Q: The target is a metal-sensitive transcriptional repressor from the Bacteroidota/Chlorobiota group: MIPKDLTKDIKTRLQSIKGQVEGLIKMLDEGKDPEKILLQFKAAQKGLDKAHYLLLDEAYRKALAIKISETVEACPGIVVTKTA

The starting binder is an antibody Fv: VH: EVKLHQSGAELVNPGASVKISCKAPGYSSSFRSAEWVKQRPGHGLEWIGEILPRPRDPNYNEKFKDKATFTADTSSNTAYMQLSSLTSDDSAVYYCAKRVLAYWGQGTTVTVSS VL: DIELTQSPSSMYASLGERVTITCKASQDIFDNLNWFQQKPGKSPKTLIYHADNLDDGVPSRFSGSGSGQDYSLIISSLEFEDMGIYYCLQYFVMDATFGGGTKLELK

Predicted complex (target, then binder):
């Protein structure tokens, strides 16, 4: 389960990327300079990488939390300090 | 509702540097990105840039690329912006925020004396 | 470079009045536009994201509309607490930019 604020962040980045892809299609249809199309293409790729990283980071945080919980249950006497 | 807490006001000499911090509560997992915004009196809002602390990939507004440097400490849920070579034009309130959420810091006033 | 032109730069309105603030982009930004409110002495607050989505906790009298290059923020019935400055922001390109702001004052 993804937190609501993270979901909003990722969706906003994906919506920006969607607009950038629509813009690329429009540039191709209008026969724009290939160099300008490549710059826009690079911008979309970079944005997607950032959105991907945000989701990947959440997956790692959840996986780590599950492993800590399993260790605490399996090892009586372990004191786990939850801090920032 | 997570509140972002910024470091206090700064009074600095021209040519100096200042480092502003922006912290989310330690028990919160929400601080995965930080945006920075400048507001001078009468000049509205200017987007400075953003950073994702991991993989530490900052994006700067071209206007600020030689003025601002973003860093972050993921262990403390803290993002930083350093402003260098300060002039009177850098006197402003600086905010940290998340772009699409109502999570704005309280602002940090920087006053460059002279 | 994407410019956002807000209109009007300032305005007076009466309580209960319908208020419309516009933001015109220099190119198509494909609904990648947010609206913010800044009350006097306060930090900005997000109102609308992605052209027409109301942020959590924002009163329903606020709405957003538009597409392409032309976007609007609408207050259906003005309240005293709505005084302040309203900004649009485009995030279609890496270098996000704010509009110049619209100062809303009560008559």
């Amino acid at each position: 389960m993804i937190p609501k604020d993270l979901t909003k962040d990722i969706k906003t980045r994906l919506q920006s990327i969607k607009g950038q892809v629509e813009g690329l299609i429009k540039m191709l249809d209008e026969g724009k300079d290939p160099e300008k199309i490549l710059l826009q293409f690079k911008a979309a790729q970079k944005g997607l990488d950032k959105a991907h990283y945000l989701l990947l980071d959440e997956a790692y945080r959840k996986a780590l939390a599950i492993k800590i919980s399993e260790t605490v249950e399996a090892c009586p006497g372990i004191v786990v300090t939850k801090t920032a | 509702e997570v509140k972002l807490h910024q470091s206090g006001a700064e009074l600095v000499n021209p040519g100096a540097s200042v480092k502003i911090s922006c912290k989310a509560p330690g028990y919160s997992s929400s601080f995965r990105s930080a945006e920075w915004v400048k507001q001078r009196p009468g000049h509205g809002l200017e987007w400075i840039g953003e950073i994702l602390p991991r993989p530490r990939d900052p994006n700067y507004n071209e206007k600020f690329k030689d003025k601002a440097t973003f860093t972050a400490d993921t262990s403390s849920n803290t993002a930083y912006m350093q402003l260098s070579s300060l002039t009177s034009d850098d006197s402003a309130v600086y905010y940290c925020a998340k772009r699409v959420l109502a999570y704005w810091g309280q602002g940090t006033t920087v006053t460059v004396s002279s | 470079d994407i410019e956002l032109t807000q209109s009007p730069s300032s305005m007076y309105a009466s309580l209960g009045e319908r208020v419309t603030i516009t933001c015109k982009a220099s190119q198509d930004i494909f609904d990648n536009l947010n609206w913010f409110q800044q009350k006097p002495g306060k930090s900005p607050k997000t109102l609308i994201y992605h052209a027409d989505n109301l942020d959590d906790g924002v009163p329903s009298r606020f709405s957003g509309s538009g597409s392409g290059q032309d976007y609007s923020l609408i207050i259906s019935s003005l309240e005293f607490e709505d005084m302040g400055i309203y900004y649009c922001l485009q995030y279609f390109v890496m270098d996000a930019t704010f509009g110049g702001g619209t100062k809303l004052e009560l008559k």

Where do they meet?

A: On a helical surface mixing charged residues, such as Asp5, Lys8, Asp9 and Arg13, with a patch of small ones, Ser16, Gly19 and Gly23. Binder residues carry HC or LC for heavy or light chain, and unlabelled residues are the target's. Numbering is sequential along each chain. All structures and binding changes here are computed, not measured in the lab.

Q: What does the first step, HC R32Y/P55K with LC F92Y, do?

A: It ranks better and becomes the current lead. LC Tyr92 keeps the contacts with Gly19 and Gln20 and adds a hydrogen bond to Gln40, as its new hydroxyl allows. HC Tyr32 rests against Leu6, giving up arginine's salt bridges to Asp57 and Glu58 but also its closeness to the positive Arg61. HC Lys55 lies against Tyr53, as proline did. Elsewhere, HC Arg54 meets Arg61 and HC Asp57 lets go of Lys50. No single replacement can take the credit.

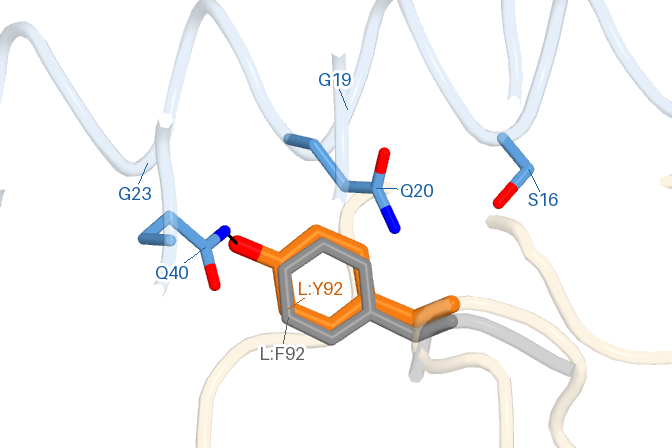
LC F92Y near Gly19, Gln20 and Gln40, with the old side chain gray, the new one orange and target residues blue. Here and below, any dashes link polar atoms that lie close in one sampled model; the text follows the consensus of the predictions, so the two can differ.

Q: What about HC A102F?

A: Predicted binding is about the same, so the lead stays. Alanine had no stable contact, while phenylalanine reaches Lys8 and Thr12. LC Tyr49 loses its contact with Lys8, so one ring may simply be standing in for another.

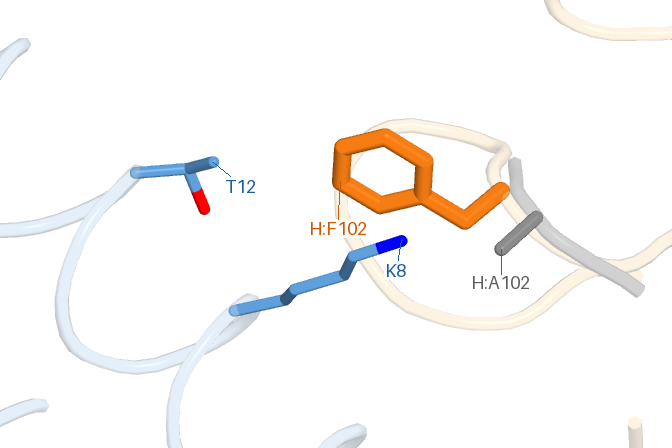
HC A102F beside Lys8 and Thr12.

Q: And HC R54H/K98M with LC D28E/F30L?

A: That ranks far worse and is dropped. The model cannot place this variant reliably, so only the old contacts offer clues. HC Arg54 paired with Asp57, HC Lys98 paired with Asp5, and LC Phe30 covered Gly19, Glu22 and Gly23, while LC Asp28 only grazed Lys26. Removing those positive charges and a flat ring together is a plausible cause.

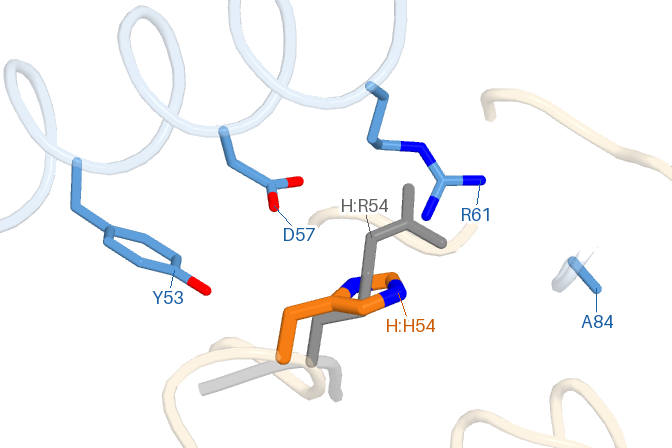
HC R54H with Tyr53, Asp57 and Arg61.

Q: How does HC E50P/K55R with LC D28Y fare?

A: By the model it is far less likely to bind, and the lead is unchanged. No dependable bound structure emerges. HC Glu50 had salt bridges to Arg13 and Lys50, which proline cannot make, and proline may also distort the backbone. That makes it the main suspect, though the replacements of HC Lys55, against Tyr53, and the peripheral LC Asp28 cannot be cleared.

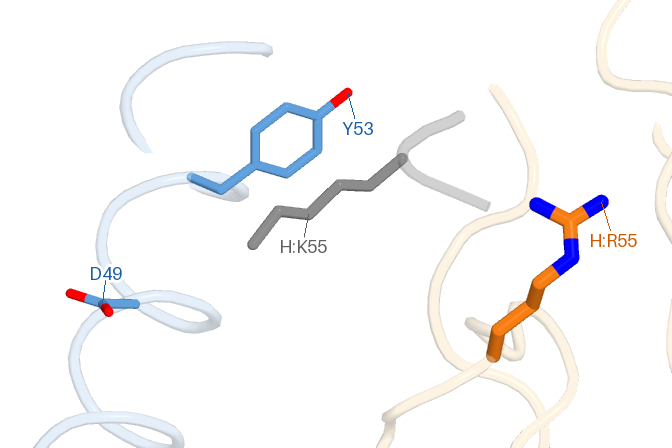
HC K55R near Asp49 and Tyr53, overlaid on the earlier design's pose.

Q: What happens with HC R99N alone?

A: The modelled interaction gets stronger, making this the current lead. HC Arg99 lay against Asp9 and Arg13, bringing two positive side chains together. The shorter, neutral asparagine keeps the Asp9 contact and probably relieves that repulsion. HC Val100 now reaches Arg13 and HC Tyr32 reaches Asp5, while LC Tyr49 leaves Lys8.

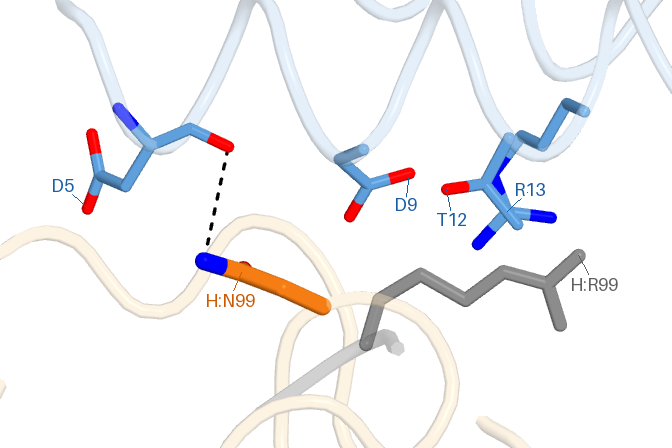
HC R99N among Asp5, Asp9, Thr12 and Arg13.

Q: What does HC A102F do on this lead?

A: It ranks about level and is not kept. The ring turns alanine's faint touch on Lys8 into real packing, but HC Tyr32 loses its contact with Asp5, which may offset the gain.

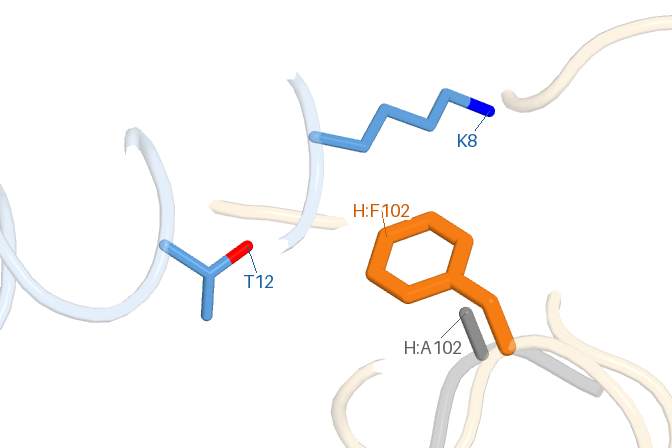
HC A102F with Lys8 and Thr12.

Q: How about HC V100S with LC V93N/A96L?

A: It is predicted to bind worse, so the lead stands. HC Val100 packed against Thr12 and Arg13, whereas serine keeps Thr12, loses Arg13 and hydrogen-bonds to Asp9. LC position 93 only skims the target either way, and LC position 96 has no lasting contact. LC Asp56 even gains a salt bridge to Lys4. These contacts do not clearly explain the decline.

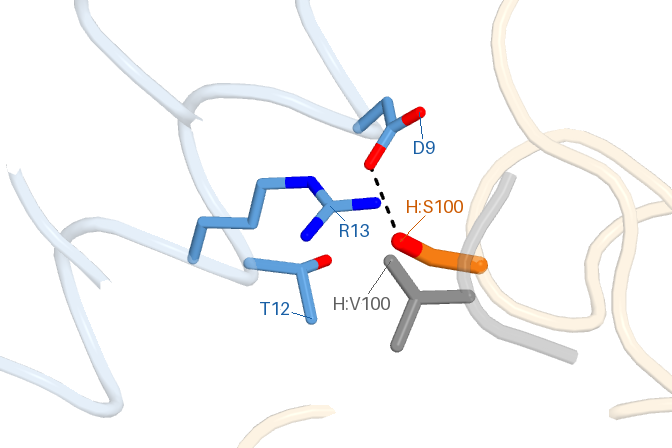
HC V100S near Asp9, Thr12 and Arg13.

Q: And HC Y32I with LC F30K/N32I/Y92K?

A: The modelled interaction gets much weaker, and the variant is discarded. Its placement is too uncertain to read new contacts. It removes the rings of HC Tyr32 from Asp5 and Leu6, LC Phe30 from the glycine patch, and LC Tyr92 from Gly19, Gln20 and Gln40. It also removes the LC Asn32 side chain that bonded to the Ser16 backbone. Glycines leave a helix surface exposed, which likely suits flat rings better than flexible, charged lysines.

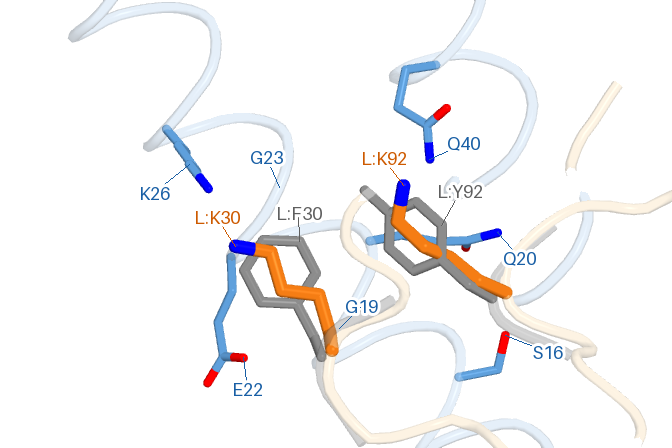
LC F30K/Y92K near Gly19, Gln20, Gly23 and Gln40, overlaid on the earlier design's pose.

Q: What comes of HC R56Q/N99A/A102F?

A: This step ranks better, and all three replacements carry forward. HC Ala99 touches Asp9 as asparagine did, HC Phe102 leans on Lys8, and HC position 56 stays off the target. Around them, HC Tyr32 hydrogen-bonds to Glu58 and leaves Asp5, HC Tyr103 meets Lys8, and LC Asp56 pairs with Lys4. Since HC A102F alone made little difference, the gain presumably involves the other replacements or the combination.

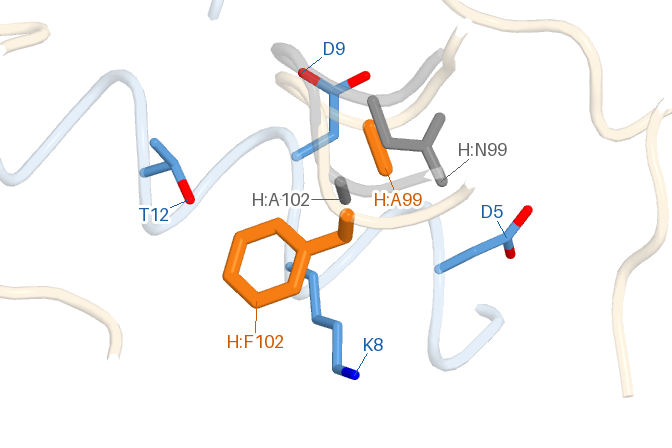
HC N99A/A102F with Asp5, Lys8, Asp9 and Thr12.

Q: What about LC F30Y/D52T/D55E?

A: The ranking hardly moves, and the lead is retained. LC Tyr30 covers the same patch as phenylalanine, LC Glu55 preserves the salt bridge to Lys8, and LC position 52 remains out of contact. LC Asn32 adds a hydrogen bond to the Gln15 backbone, but the interface chemistry is largely conserved.

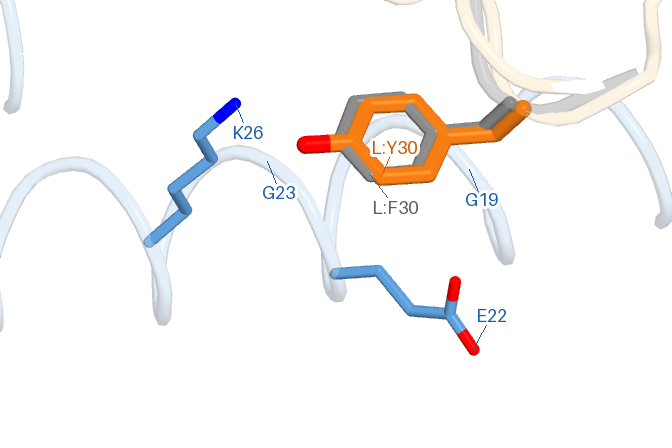
LC F30Y beside Gly19, Glu22 and Gly23.

Q: And HC V100H?

A: By the model it is about as likely to bind, so it is not adopted. Histidine keeps valine's packing against Asp9, Thr12 and Arg13 and adds hydrogen bonds to Asp9 and Arg13. These may only repay the cost of taking polar groups out of water.

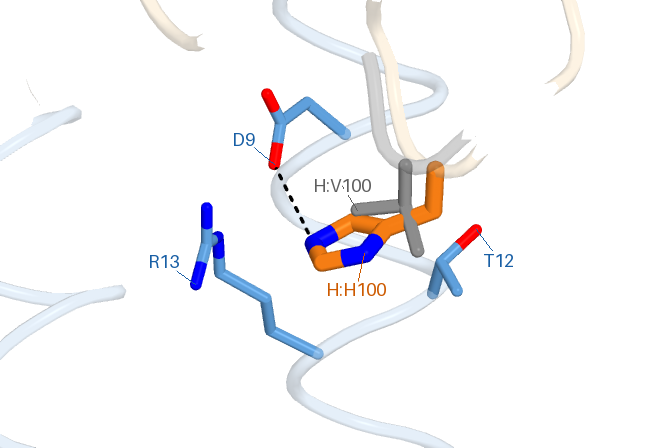
HC V100H among Asp9, Thr12 and Arg13.

Q: How does HC V100S with LC F30Y/M94E/D95P do?

A: It is predicted to bind better and becomes the current lead. HC Ser100 trades valine's broader packing for a hydrogen bond to Asp9 while staying against Thr12, and HC Ala99 shifts from Asp9 to Asp5. LC Tyr30 keeps the old ring's contacts, and LC positions 94 and 95 have no stable contact before or after. HC V100S also appeared in a step that ranked worse, so its effect is unclear. LC Pro95 might stiffen its loop, but the contacts do not settle the cause.

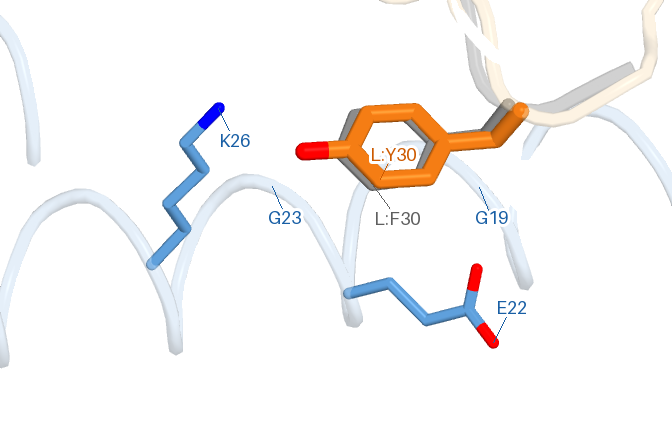
LC F30Y with Gly19, Glu22, Gly23 and Lys26.

Q: What does HC Y32W change?

A: The modelled interaction is about as strong, and tyrosine stays. Both rings fit against Asp5, Leu6, Asp9 and Leu54, but tryptophan hydrogen-bonds to Asp9 instead of Asp5 and Leu6. Among the other shifts, Asp5 loses its salt bridge with HC Lys98 and gains a hydrogen bond with HC Tyr103. The site seems to accept either ring.

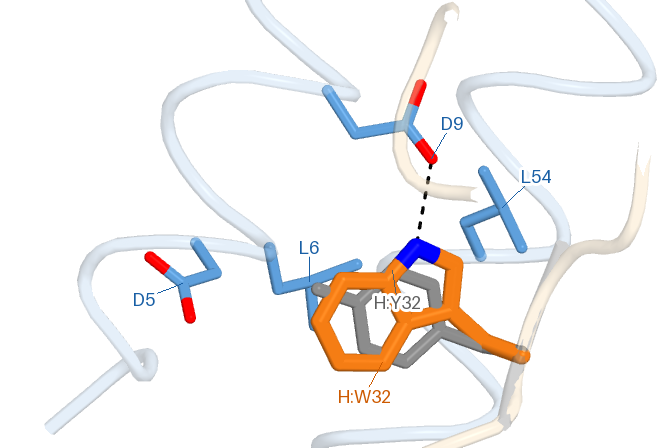
HC Y32W near Asp5, Leu6, Asp9 and Leu54.

Q: And LC Y91L?

A: It ranks much the same and is not carried forward. Leucine loses tyrosine's packing against Thr12 and Ser16 and its hydrogen bond to Gln15, but the backbone bond to Ser16 survives. LC Val93 gains contact with Gln20, while LC Tyr92 loses a backbone bond to Ser16. The ring here may matter less than its contacts suggest.

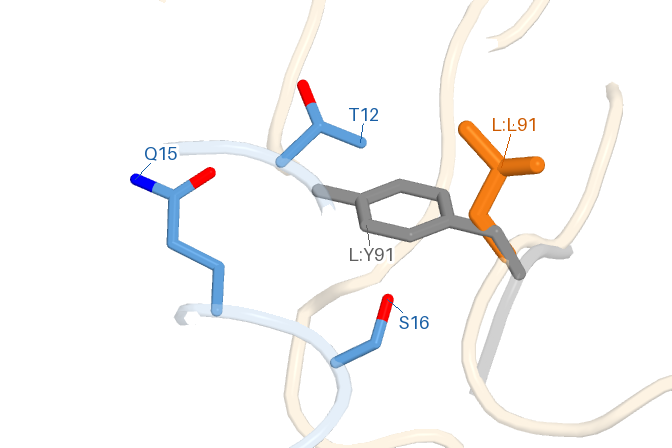
LC Y91L beside Thr12, Gln15 and Ser16.

Q: How about HC S30I/P53V with LC D31K?

A: Predicted binding is essentially unchanged, and the lead remains. HC Ile30 rests on Arg61, which serine only brushed, and the other two positions stay out of contact. LC Glu94 gains a salt bridge to Lys50, with no evident net benefit.

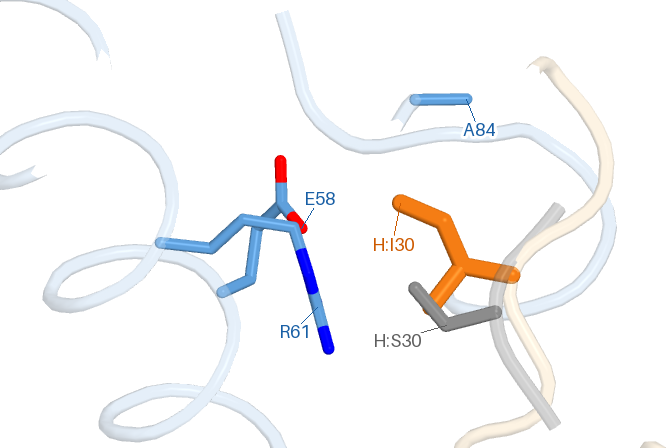
HC S30I near Glu58 and Arg61.

Q: Which design is best overall?

A: The one carrying HC R32Y/P55K/R56Q/R99A/V100S/A102F and LC F30Y/F92Y/M94E/D95P. It ranks far better than the start, and its interface is predicted with confidence: VH: EVKLHQSGAELVNPGASVKISCKAPGYSSSFYSAEWVKQRPGHGLEWIGEILPRKQDPNYNEKFKDKATFTADTSSNTAYMQLSSLTSDDSAVYYCAKASLFYWGQGTTVTVSS VL: DIELTQSPSSMYASLGERVTITCKASQDIYDNLNWFQQKPGKSPKTLIYHADNLDDGVPSRFSGSGSGQDYSLIISSLEFEDMGIYYCLQYYVEPATFGGGTKLELK

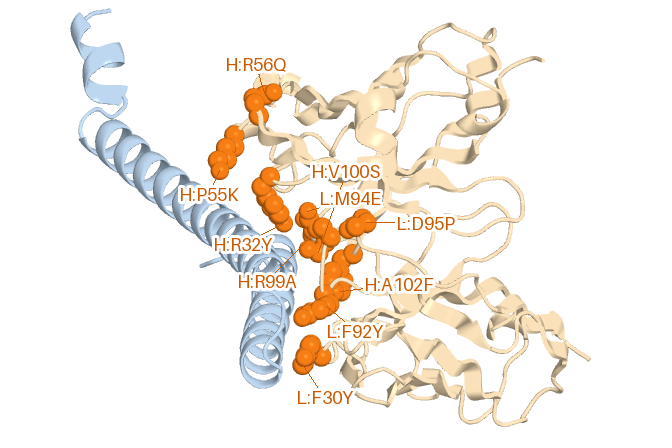
The final complex, with the target pale blue, the binder pale orange and side chains that differ from the start as orange spheres.

Q: So what does this target want from a binder?

A: The predictions favor aromatic rings at the main packing sites: tyrosine or tryptophan at HC 32 against Leu6 and Leu54, phenylalanine or tyrosine at LC 30 over Gly19 and Gly23, and tyrosine at LC 92 reaching Gln40. The best design matches charges, with HC Glu50 facing Arg13 and Lys50, HC Arg54 facing Asp57, HC Lys98 facing Asp5, and acidic residues at LC 55 and 56 facing Lys8. LC Asn32 holds the Ser16 backbone. A small, neutral residue is favored at HC 99, while HC 100, HC 102 and LC 91 appear more tolerant.

The predictions argue against arginine at HC 99, next to Arg13. They also disfavor combinations that strip out the aromatic rings or the charged partners at HC 50, 54 and 98, though those steps do not isolate a culprit. An added contact alone often leaves predicted binding where it was.